# An antibody Fv against a Terasakiella polyketide cyclase

The binder covers a patch of a Terasakiella polyketide cyclase where neighbouring β-strands meet helices and connecting loops. The target sequence may represent a single domain of the protein. All structures and binding outcomes here are predictions, with no laboratory measurement behind them.

Target: MYVNSKSLTVNVSAEKLFNFLSTPENLPKWAINYCHSIQKDGDVYRIHGPMGESYFHIKADAQSGVIDMYGGSSKDTLHPFPSRVVTLPDGSAHLTMTCVMMEDLSEDDIKKLEQSFAEEFDMLRQQVTA

Starting Fv: VH: QVQLQESGPGLVAPSQSLSITCTVSGFSLTDYQVNWVRQPPGKGLEWLGMILSGDVTTYNSALKSRLSISKDNSKSQVFLKMNSLHTDDTARYYCARQEGTYLDYWGQGTTLTVSS VL: DIVLTQSPASLSASVGETVTITCRASGNVRNALAWYQQKQGKSPQLLVYYADKLEDGVPSRFSGSGSGTQYSLKINSLQPDDFGSYYCQHDFRLIFTFGGGTKLEIK

Structure prediction before any mutation:
């Protein structure tokens, strides 16, 4: 089992970051190593990415800043990817996001995965500060 | 059957604005994205922008300041607007349905001529 | 934005020949590459999607291949109906880009 928590601070309002992240159709703009395209498929979204087709949906609560993303290869078996956006004392936004994978990952796979997350967080910063 | 049909003004003067309508049938705009693509006479295809089923839009970065894409789901219509026209905007304008990362159905296109 | 460079820009060939058209991307577009055919005076038509998957109704003499930054469209045993223009296209961060096109002319 792999567990890793990542964070991002950006000089935008928490509302702006939350609204961007909680909009499923923005996923291809920042999660570039996961999602190339996204389209609605009933109560969830169908995505196409580097690993082929999968399903995705979001449960978000603006009051708490919680954004629970769900992904998986089957509509009926989606795994959570929890995150939260908060306002810092200086008015900037702070995101925490936790990745959990049940697979045993090699050191090389872990390194590739963490590089992928760093790239995607950089894309996210670019999107919300543009 | 899936169909897309463009309709526009045909001829427009420089500095004016373009409005083209894409009318679709055989699918719902709540389920599929639509793209706009143009082709100047004798030249290649140039992507202009897209509108997703949930109204997210993206545009060709070189043209973004002049473009606007919107839609009316109940009328099955997608709208392309372009401001500050130049003669270089003379082209055939297409709308096309997106599936995944590709465009599976295209309209016949409508020709816009920008001339005094 | 990702830039697509098609080659050759034009190509003359005879019926029965096999031709290959290439599309090089400025960055990795893994599987998000499509090929279109445009006959004179007509709208583009999808041939290949996800790099190597053939659209329904497209003859099996067409095939797509490639990965990463290098992609190809191969046309075996050219028929008279195959002459026209060919374009590659990709999707990156909801931005579409077309290649410059390849005009395939009868020799």
């Amino acid at each position: 089992m792999y567990v890793n928590s990542k964070s991002l601070t950006v000089n935008v309002s928490a509302e702006k970051l939350f609204n961007f992240l909680s909009t499923p159709e923005n996923l291809p703009k920042w999660a570039i190593n996961y999602c190339h395209s996204i389209q609605k498929d009933g109560d969830v979204y169908r995505i196409h990415g580097p690993m082929g087709e999968s399903y995705f949906h979001i449960k978000a609560d603006a009051q708490s800043g919680v954004i629970d993303m769900y992904g998986g290869s089957s509509k009926d078996t989606l795994h959570p990817f929890p995150s939260r956006v908060v306002t810092l004392p200086d008015g900037s936004a702070h995101l925490t996001m936790t990745c959990v994978m049940m697979e045993d990952l090699s050191e090389d796979d872990i390194k590739k995965l963490e590089q992928s997350f760093a790239e995607e967080f950089d894309m996210l910063r670019q999107q919300v500060t543009a | 059957q899936v169909q897309l049909q463009e309709s526009g003004p045909g001829l427009v003067a420089p500095s004016q604005s373009l409005s083209i309508t894409c009318t679709v049938s055989g699918f719902s705009l709540t389920d599929y994205q639509v793209n706009w693509v143009r082709q100047p006479p004798g030249k290649g295809l140039e992507w202009l922008g897209m509108i997703l089923s949930g109204d997210v839009t993206t545009y060709n970065s070189a043209l973004k300041s002049r473009l606007s894409i919107s839609k009316d789901n109940s009328k099955s219509q997608v709208f392309l607007k372009m401001n500050s026209l130049h003669t270089d905007d003379t082209a055939r304008y297409y709308c096309a349905r997106q599936e995944g990362t590709y465009l599976d159905y295209w309209g016949q296109g409508t020709t816009l001529t920008v001339s005094s | 934005d990702i830039v697509l460079t098609q080659s050759p820009a034009s190509l003359s060939a005879s019926v029965g020949e096999t031709v290959t058209i290439t599309c090089r991307a400025s960055g990795n577009v893994r599987n998000a590459l499509a090929w279109y055919q445009q006959k004179q005076g007509k709208s583009p038509q999808l041939l290949v999607y996800y790099a190597d998957k053939l659209e329904d109704g497209v003859p099996s003499r067409f095939s797509g291949s490639g990965s990463g930054t290098q992609y190809s469209l191969k046309i075996n045993s050219l028929q008279p109906d195959d002459f026209g223009s060919y374009y590659c296209q990709h999707d990156f961060r909801l931005i579409f880009t077309f290649g410059g096109g390849t005009k395939l002319e009868i020799k």

Residues are numbered sequentially along each chain, without an antibody numbering scheme. In the starting model, heavy CDR-H2 sits against target Glu25, while CDR-H3 reaches the strands at target His36, Ser37, Gln39 and Arg46. Light CDR-L3 covers target Pro28, Lys29 and Ile32. Each mutant is compared with the parent sequence, meaning the best design up to that point.

## The heavy chain at target Glu25 and Ile38

Heavy L52Y is predicted to impair binding severely. Leu52, in CDR-H2, rests against target Glu25, but the tyrosine mutant cannot be placed reliably on the target. A rigid ring may be too bulky for this site, and the leucine stays.

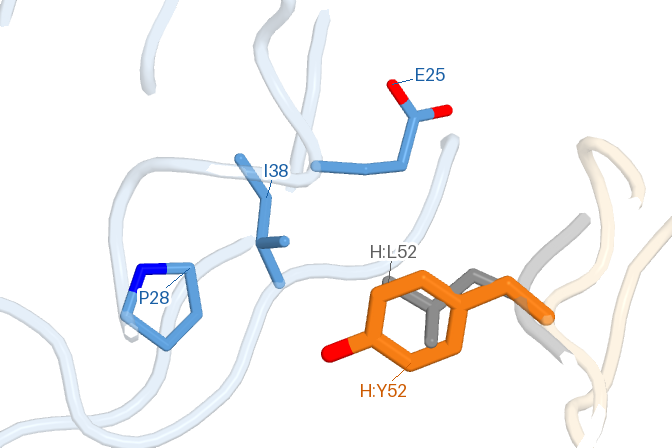
Heavy L52Y near target Glu25, Pro28 and Ile38, with the old side chain in gray, the new one in orange and target residues in blue. Dashes in these pictures mark polar contacts in a single prediction; the description keeps to bonds found in a majority of the models.

Heavy Q33N is predicted to improve binding and enters the parent sequence. Both residues hydrogen-bond from CDR-H1 to the backbone of target Ile38. Asparagine offers the same amide on a side chain one carbon shorter, so it may hold that bond with less flexibility to lose.

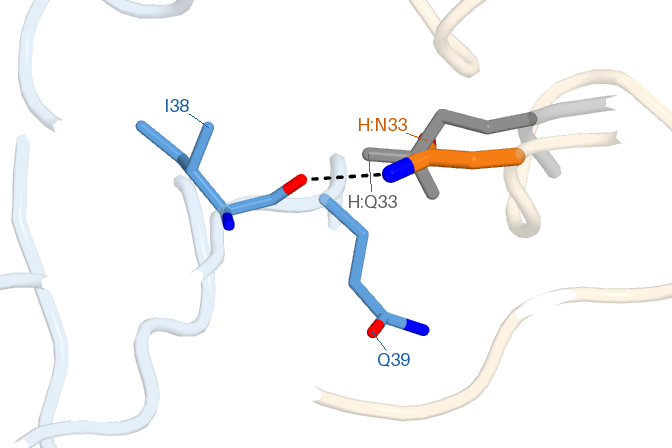
Heavy Q33N beside target Ile38 and Gln39.

## CDR-L2, CDR-H2 and the flanking loops

Light Y50P ranks worse and is dropped. Tyr50, in CDR-L2, lies against target His48, whereas proline keeps no consistent contact. The likely cost is the loss of a broad aromatic surface, although proline may also constrain the loop.

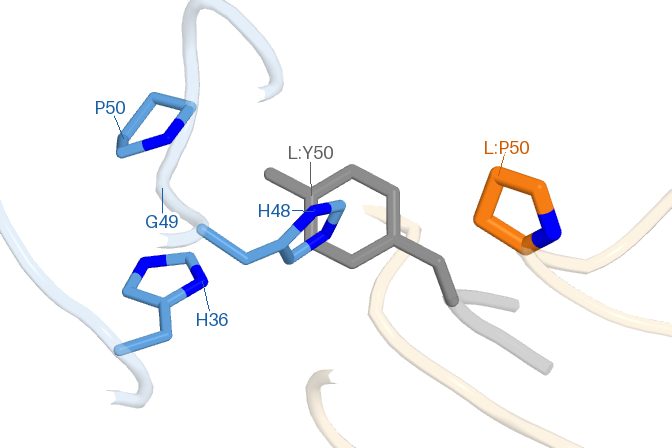
Light Y50P with target His36, His48, Gly49 and Pro50.

For heavy G54D, the predicted effect is strongly negative. Gly54 hydrogen-bonds through its backbone to target Glu25. Aspartate instead presses a negative charge against that glutamate, and neighbouring heavy Ser53 also loses its bond to it. Light Arg30 and Arg93 gain contacts with target Ile32 and Gln127, respectively, but charge repulsion probably outweighs them. Glycine is retained.

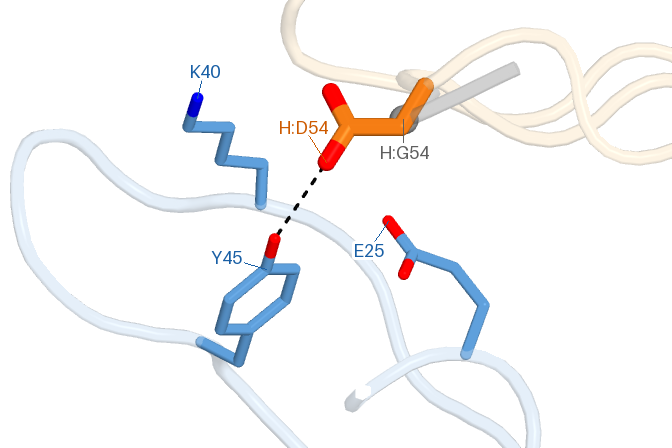
Heavy G54D with target Glu25, Lys40 and Tyr45.

Light R30L is predicted to diminish binding sharply, so it is discarded. Arg30, in CDR-L1, hydrogen-bonds to target Asn33 and forms a salt bridge with target Glu119. Leucine can do neither and settles against target His36, apparently a poor exchange in this parent sequence.

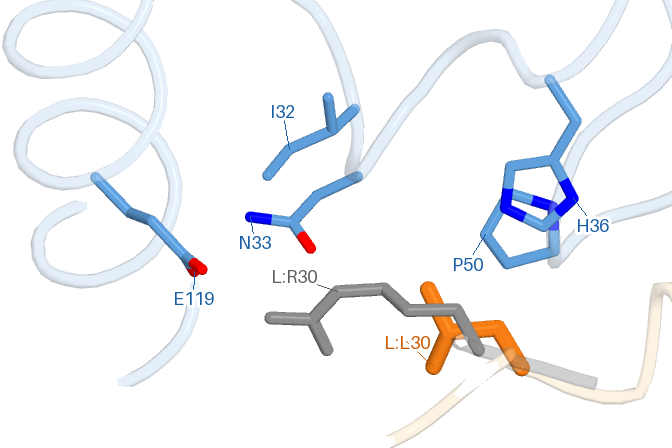
Light R30L among target Ile32, Asn33, His36, Pro50 and Glu119.

Heavy T30Y + light R30N + light R93Y ranks far worse and is not kept. In the parent sequence, heavy Thr30 only grazes target Lys40, and light Arg30 makes the polar contacts just described. Light Arg93 bonds to the backbone of target Lys29 and leans on target Ile32. The mutant has no dependable binding geometry. Removing both arginines is a plausible cause, but the three substitutions cannot be judged separately.

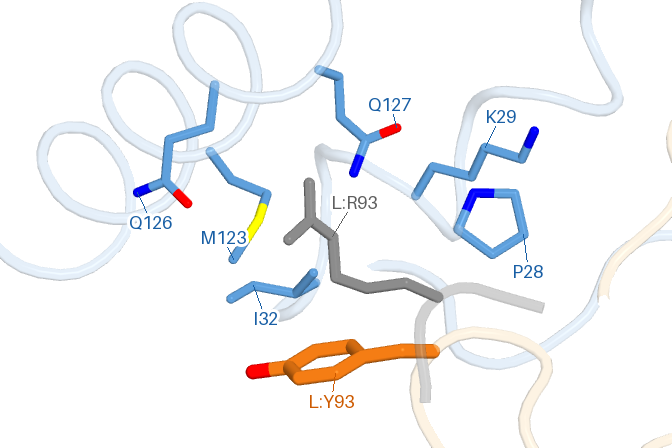
Light R93Y near target Pro28, Lys29, Ile32 and Met123.

Heavy V56L is predicted to stabilize the complex and is carried forward. Like valine, leucine lies against target Glu25 and bonds to it through the backbone. Its longer side chain may cover the glutamate's nonpolar stem better, though the contacts show no clear reason for the gain. Heavy Ser53 loses its bond to Glu25 here too, so that loss alone is unlikely to explain G54D.

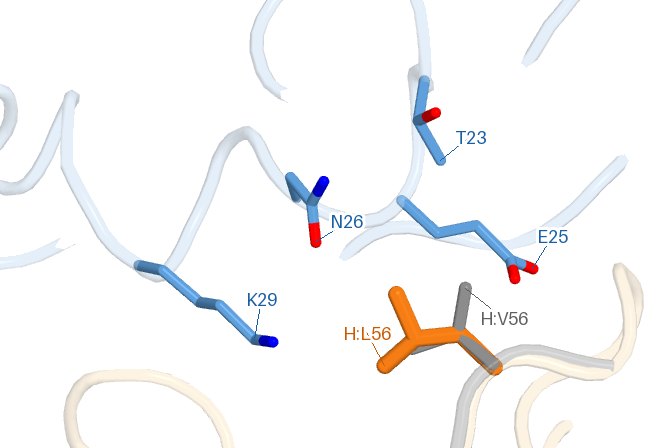
Heavy V56L with target Thr23, Glu25, Asn26 and Lys29.

Heavy L52F is predicted to destabilize the complex greatly, and leucine again stays. The Leu52 contact with target Glu25 gives way to a model with no trustworthy placement. Phenylalanine lacks tyrosine's hydroxyl yet fares similarly, which points to the ring itself as the problem.

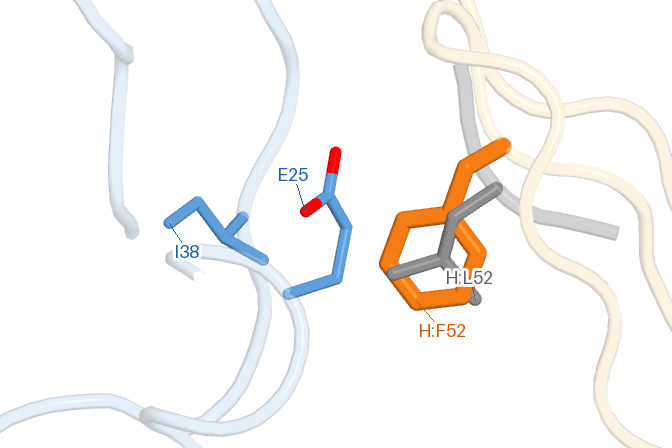
Heavy L52F beside target Glu25 and Ile38.

## Around the target strands

Light D91N has a large negative predicted effect and is set aside. Aspartate and asparagine at this CDR-L3 position both merely brush target His36 and Ser37. The losses appear in the heavy chain: the Asp31 backbone bond to target Gln39, the Ser53 contact with target Lys40, and the Leu56 backbone bond to target Glu25. The local contacts do not explain why removing this charge has such distant effects.

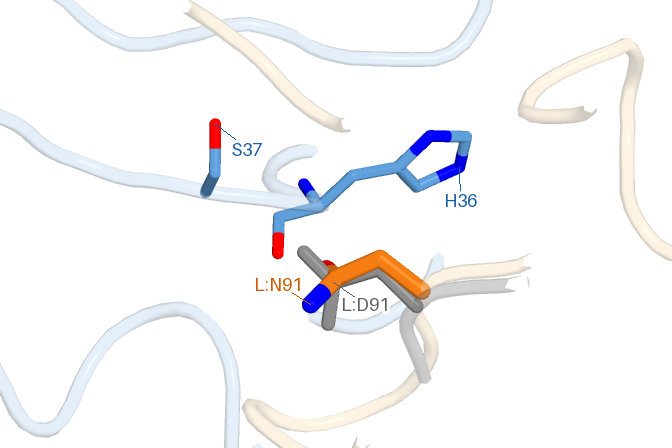
Light D91N next to target His36 and Ser37.

Light R30Y ranks much worse, leaving the parent sequence unchanged. The arginine's links to target Asn33 and Glu119 are given up, and the mutant finds no convincing position on the target. Together with R30L, this suggests that the present arrangement depends on those polar contacts.

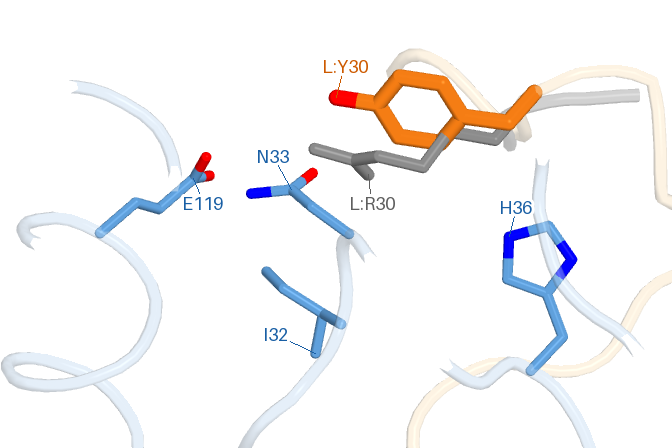
Light R30Y, laid onto the parent sequence's pose, with target Ile32, Asn33, His36 and Glu119.

Heavy Y32S + S53T + E99S is predicted to impair binding greatly and is rejected. Tyr32 has only glancing contact with target Gln39 and Arg46, and serine has no lasting contact. Ser53 lies against target Lys40 and bonds to its backbone, while threonine just reaches target Gln39. Replacing Glu99 relieves a like-charge approach to target Glu53 but removes the salt bridge with target Arg46.

The Fv also shifts, and heavy Asp31, Asn33 and Leu52 lose their contacts with target Gln39, Ile38 and Glu25, respectively. The missing salt bridge may contribute, but no single substitution can be blamed.

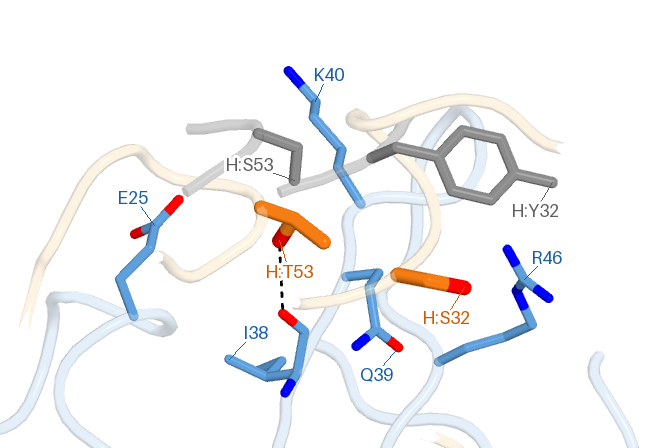
Heavy S53T and Y32S with target Glu25, Ile38, Gln39, Lys40 and Arg46.

Heavy G100L + light R30Y + light D91N is predicted to boost binding, and all three substitutions join the parent sequence. Heavy Gly100, in CDR-H3, offers only a backbone bond to target Ser37. Leucine spreads across target Ser37, Ile38, Arg46, Ile47, His48 and Glu53, with a backbone bond to Gln39. Light Tyr30 trades the arginine's polar links for packing against target His36 and Pro50, and light Asn91 now hydrogen-bonds to target Ser37.

Elsewhere, heavy Ser53 leaves target Lys40 and bonds to Glu25 again, while heavy Asp31 loses its bond to target Gln39. Heavy Thr101 meets target His48, and light Tyr50 gains a bond to target Glu53.

Each light substitution ranks far worse alone on the same parent sequence, so context matters. Leucine may fill space over the strands and seat the Fv in a way that suits them. However, G100L is never tested alone, and the gain belongs to the combination.

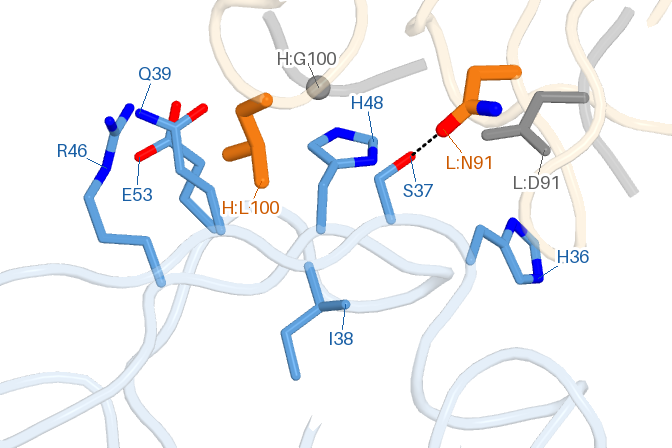
Heavy G100L and light D91N with target His36, Ser37, Ile38, Gln39, Arg46, His48 and Glu53.

With heavy D31Y + E99Q + L100Y, predicted binding diminishes drastically, and the mutant is dropped. Asp31 only skims target Gln39 and Lys40, but Glu99 supplies the salt bridge to target Arg46 and Leu100 covers the strands. No reliable complex emerges after the change. Neutralizing Glu99 or crowding the leucine's site with a ring could each be responsible, and a role for Tyr31 is not excluded.

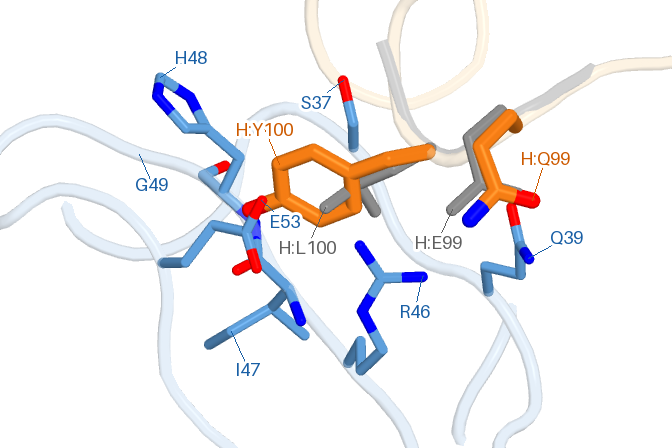
Heavy L100Y and E99Q, laid onto the parent sequence's pose, with target Ser37, Gln39, Arg46, His48 and Glu53.

Heavy Y32H + heavy L56F + light Y30R ranks far worse and is not adopted. Heavy His32 turns a slight contact with target Gln39 into a hydrogen bond, and heavy Phe56 touches target Thr23 as well as Glu25. Light Arg30 keeps the tyrosine's contact with target Pro50 but loses His36, without recovering its earlier salt bridge. Heavy Ser53 and Gly54 lose their bonds to target Glu25, and heavy Leu100 slips off target Ser37. These losses seem to outweigh the new contacts, though their source is not isolated.

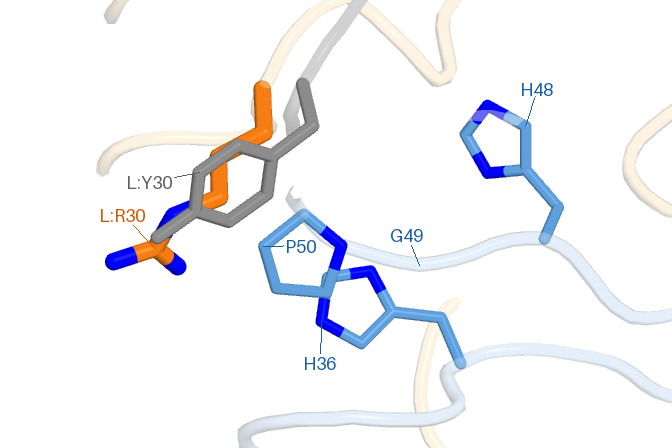
Light Y30R with target His36, His48, Gly49 and Pro50.

## The complete interface

The best design overall carries heavy Q33N + V56L + G100L and light R30Y + D91N. It ranks far better than the starting Fv, and its interface is modelled with confidence.

Final Fv: VH: QVQLQESGPGLVAPSQSLSITCTVSGFSLTDYNVNWVRQPPGKGLEWLGMILSGDLTTYNSALKSRLSISKDNSKSQVFLKMNSLHTDDTARYYCARQELTYLDYWGQGTTLTVSS VL: DIVLTQSPASLSASVGETVTITCRASGNVYNALAWYQQKQGKSPQLLVYYADKLEDGVPSRFSGSGSGTQYSLKINSLQPDDFGSYYCQHNFRLIFTFGGGTKLEIK

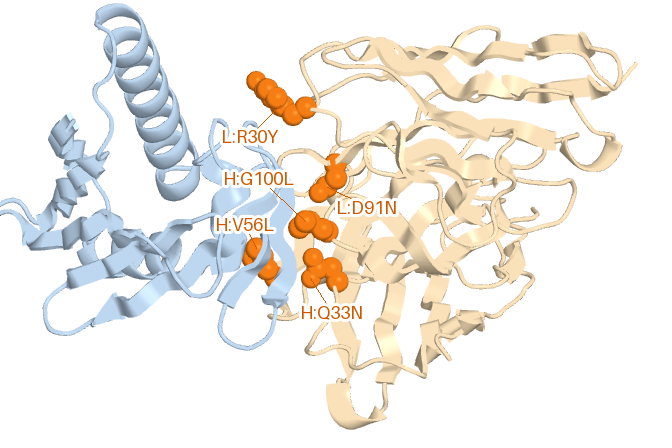
The whole final complex, with the target in pale blue, the binder in pale orange and side chains that differ from the start as orange spheres.

Around target Glu25, the predictions favor leucines at heavy 52 and 56, with Ser53 and Gly54 supplying hydrogen bonds. They argue against an aromatic ring at heavy 52 or a negative charge at heavy 54.

On the strands, they favor a short amide at heavy 33 for the target Ile38 backbone, and an aromatic residue at light 50 against target His48. An acid at heavy 99 to pair with target Arg46 is worth keeping, although it is only replaced in combinations. Heavy Leu100, light Tyr30 and light Asn91 are favored as a set around target His36, Ser37 and the adjoining surface. Without the other members of that set, light 30 is better left as arginine and light 91 as aspartate.

Light Phe92, Arg93 and Leu94 complete the modelled interface over target Pro28, Lys29 and Ile32, contributing nonpolar packing and hydrogen bonds to the target backbone. None is varied alone, so their individual importance remains uncertain.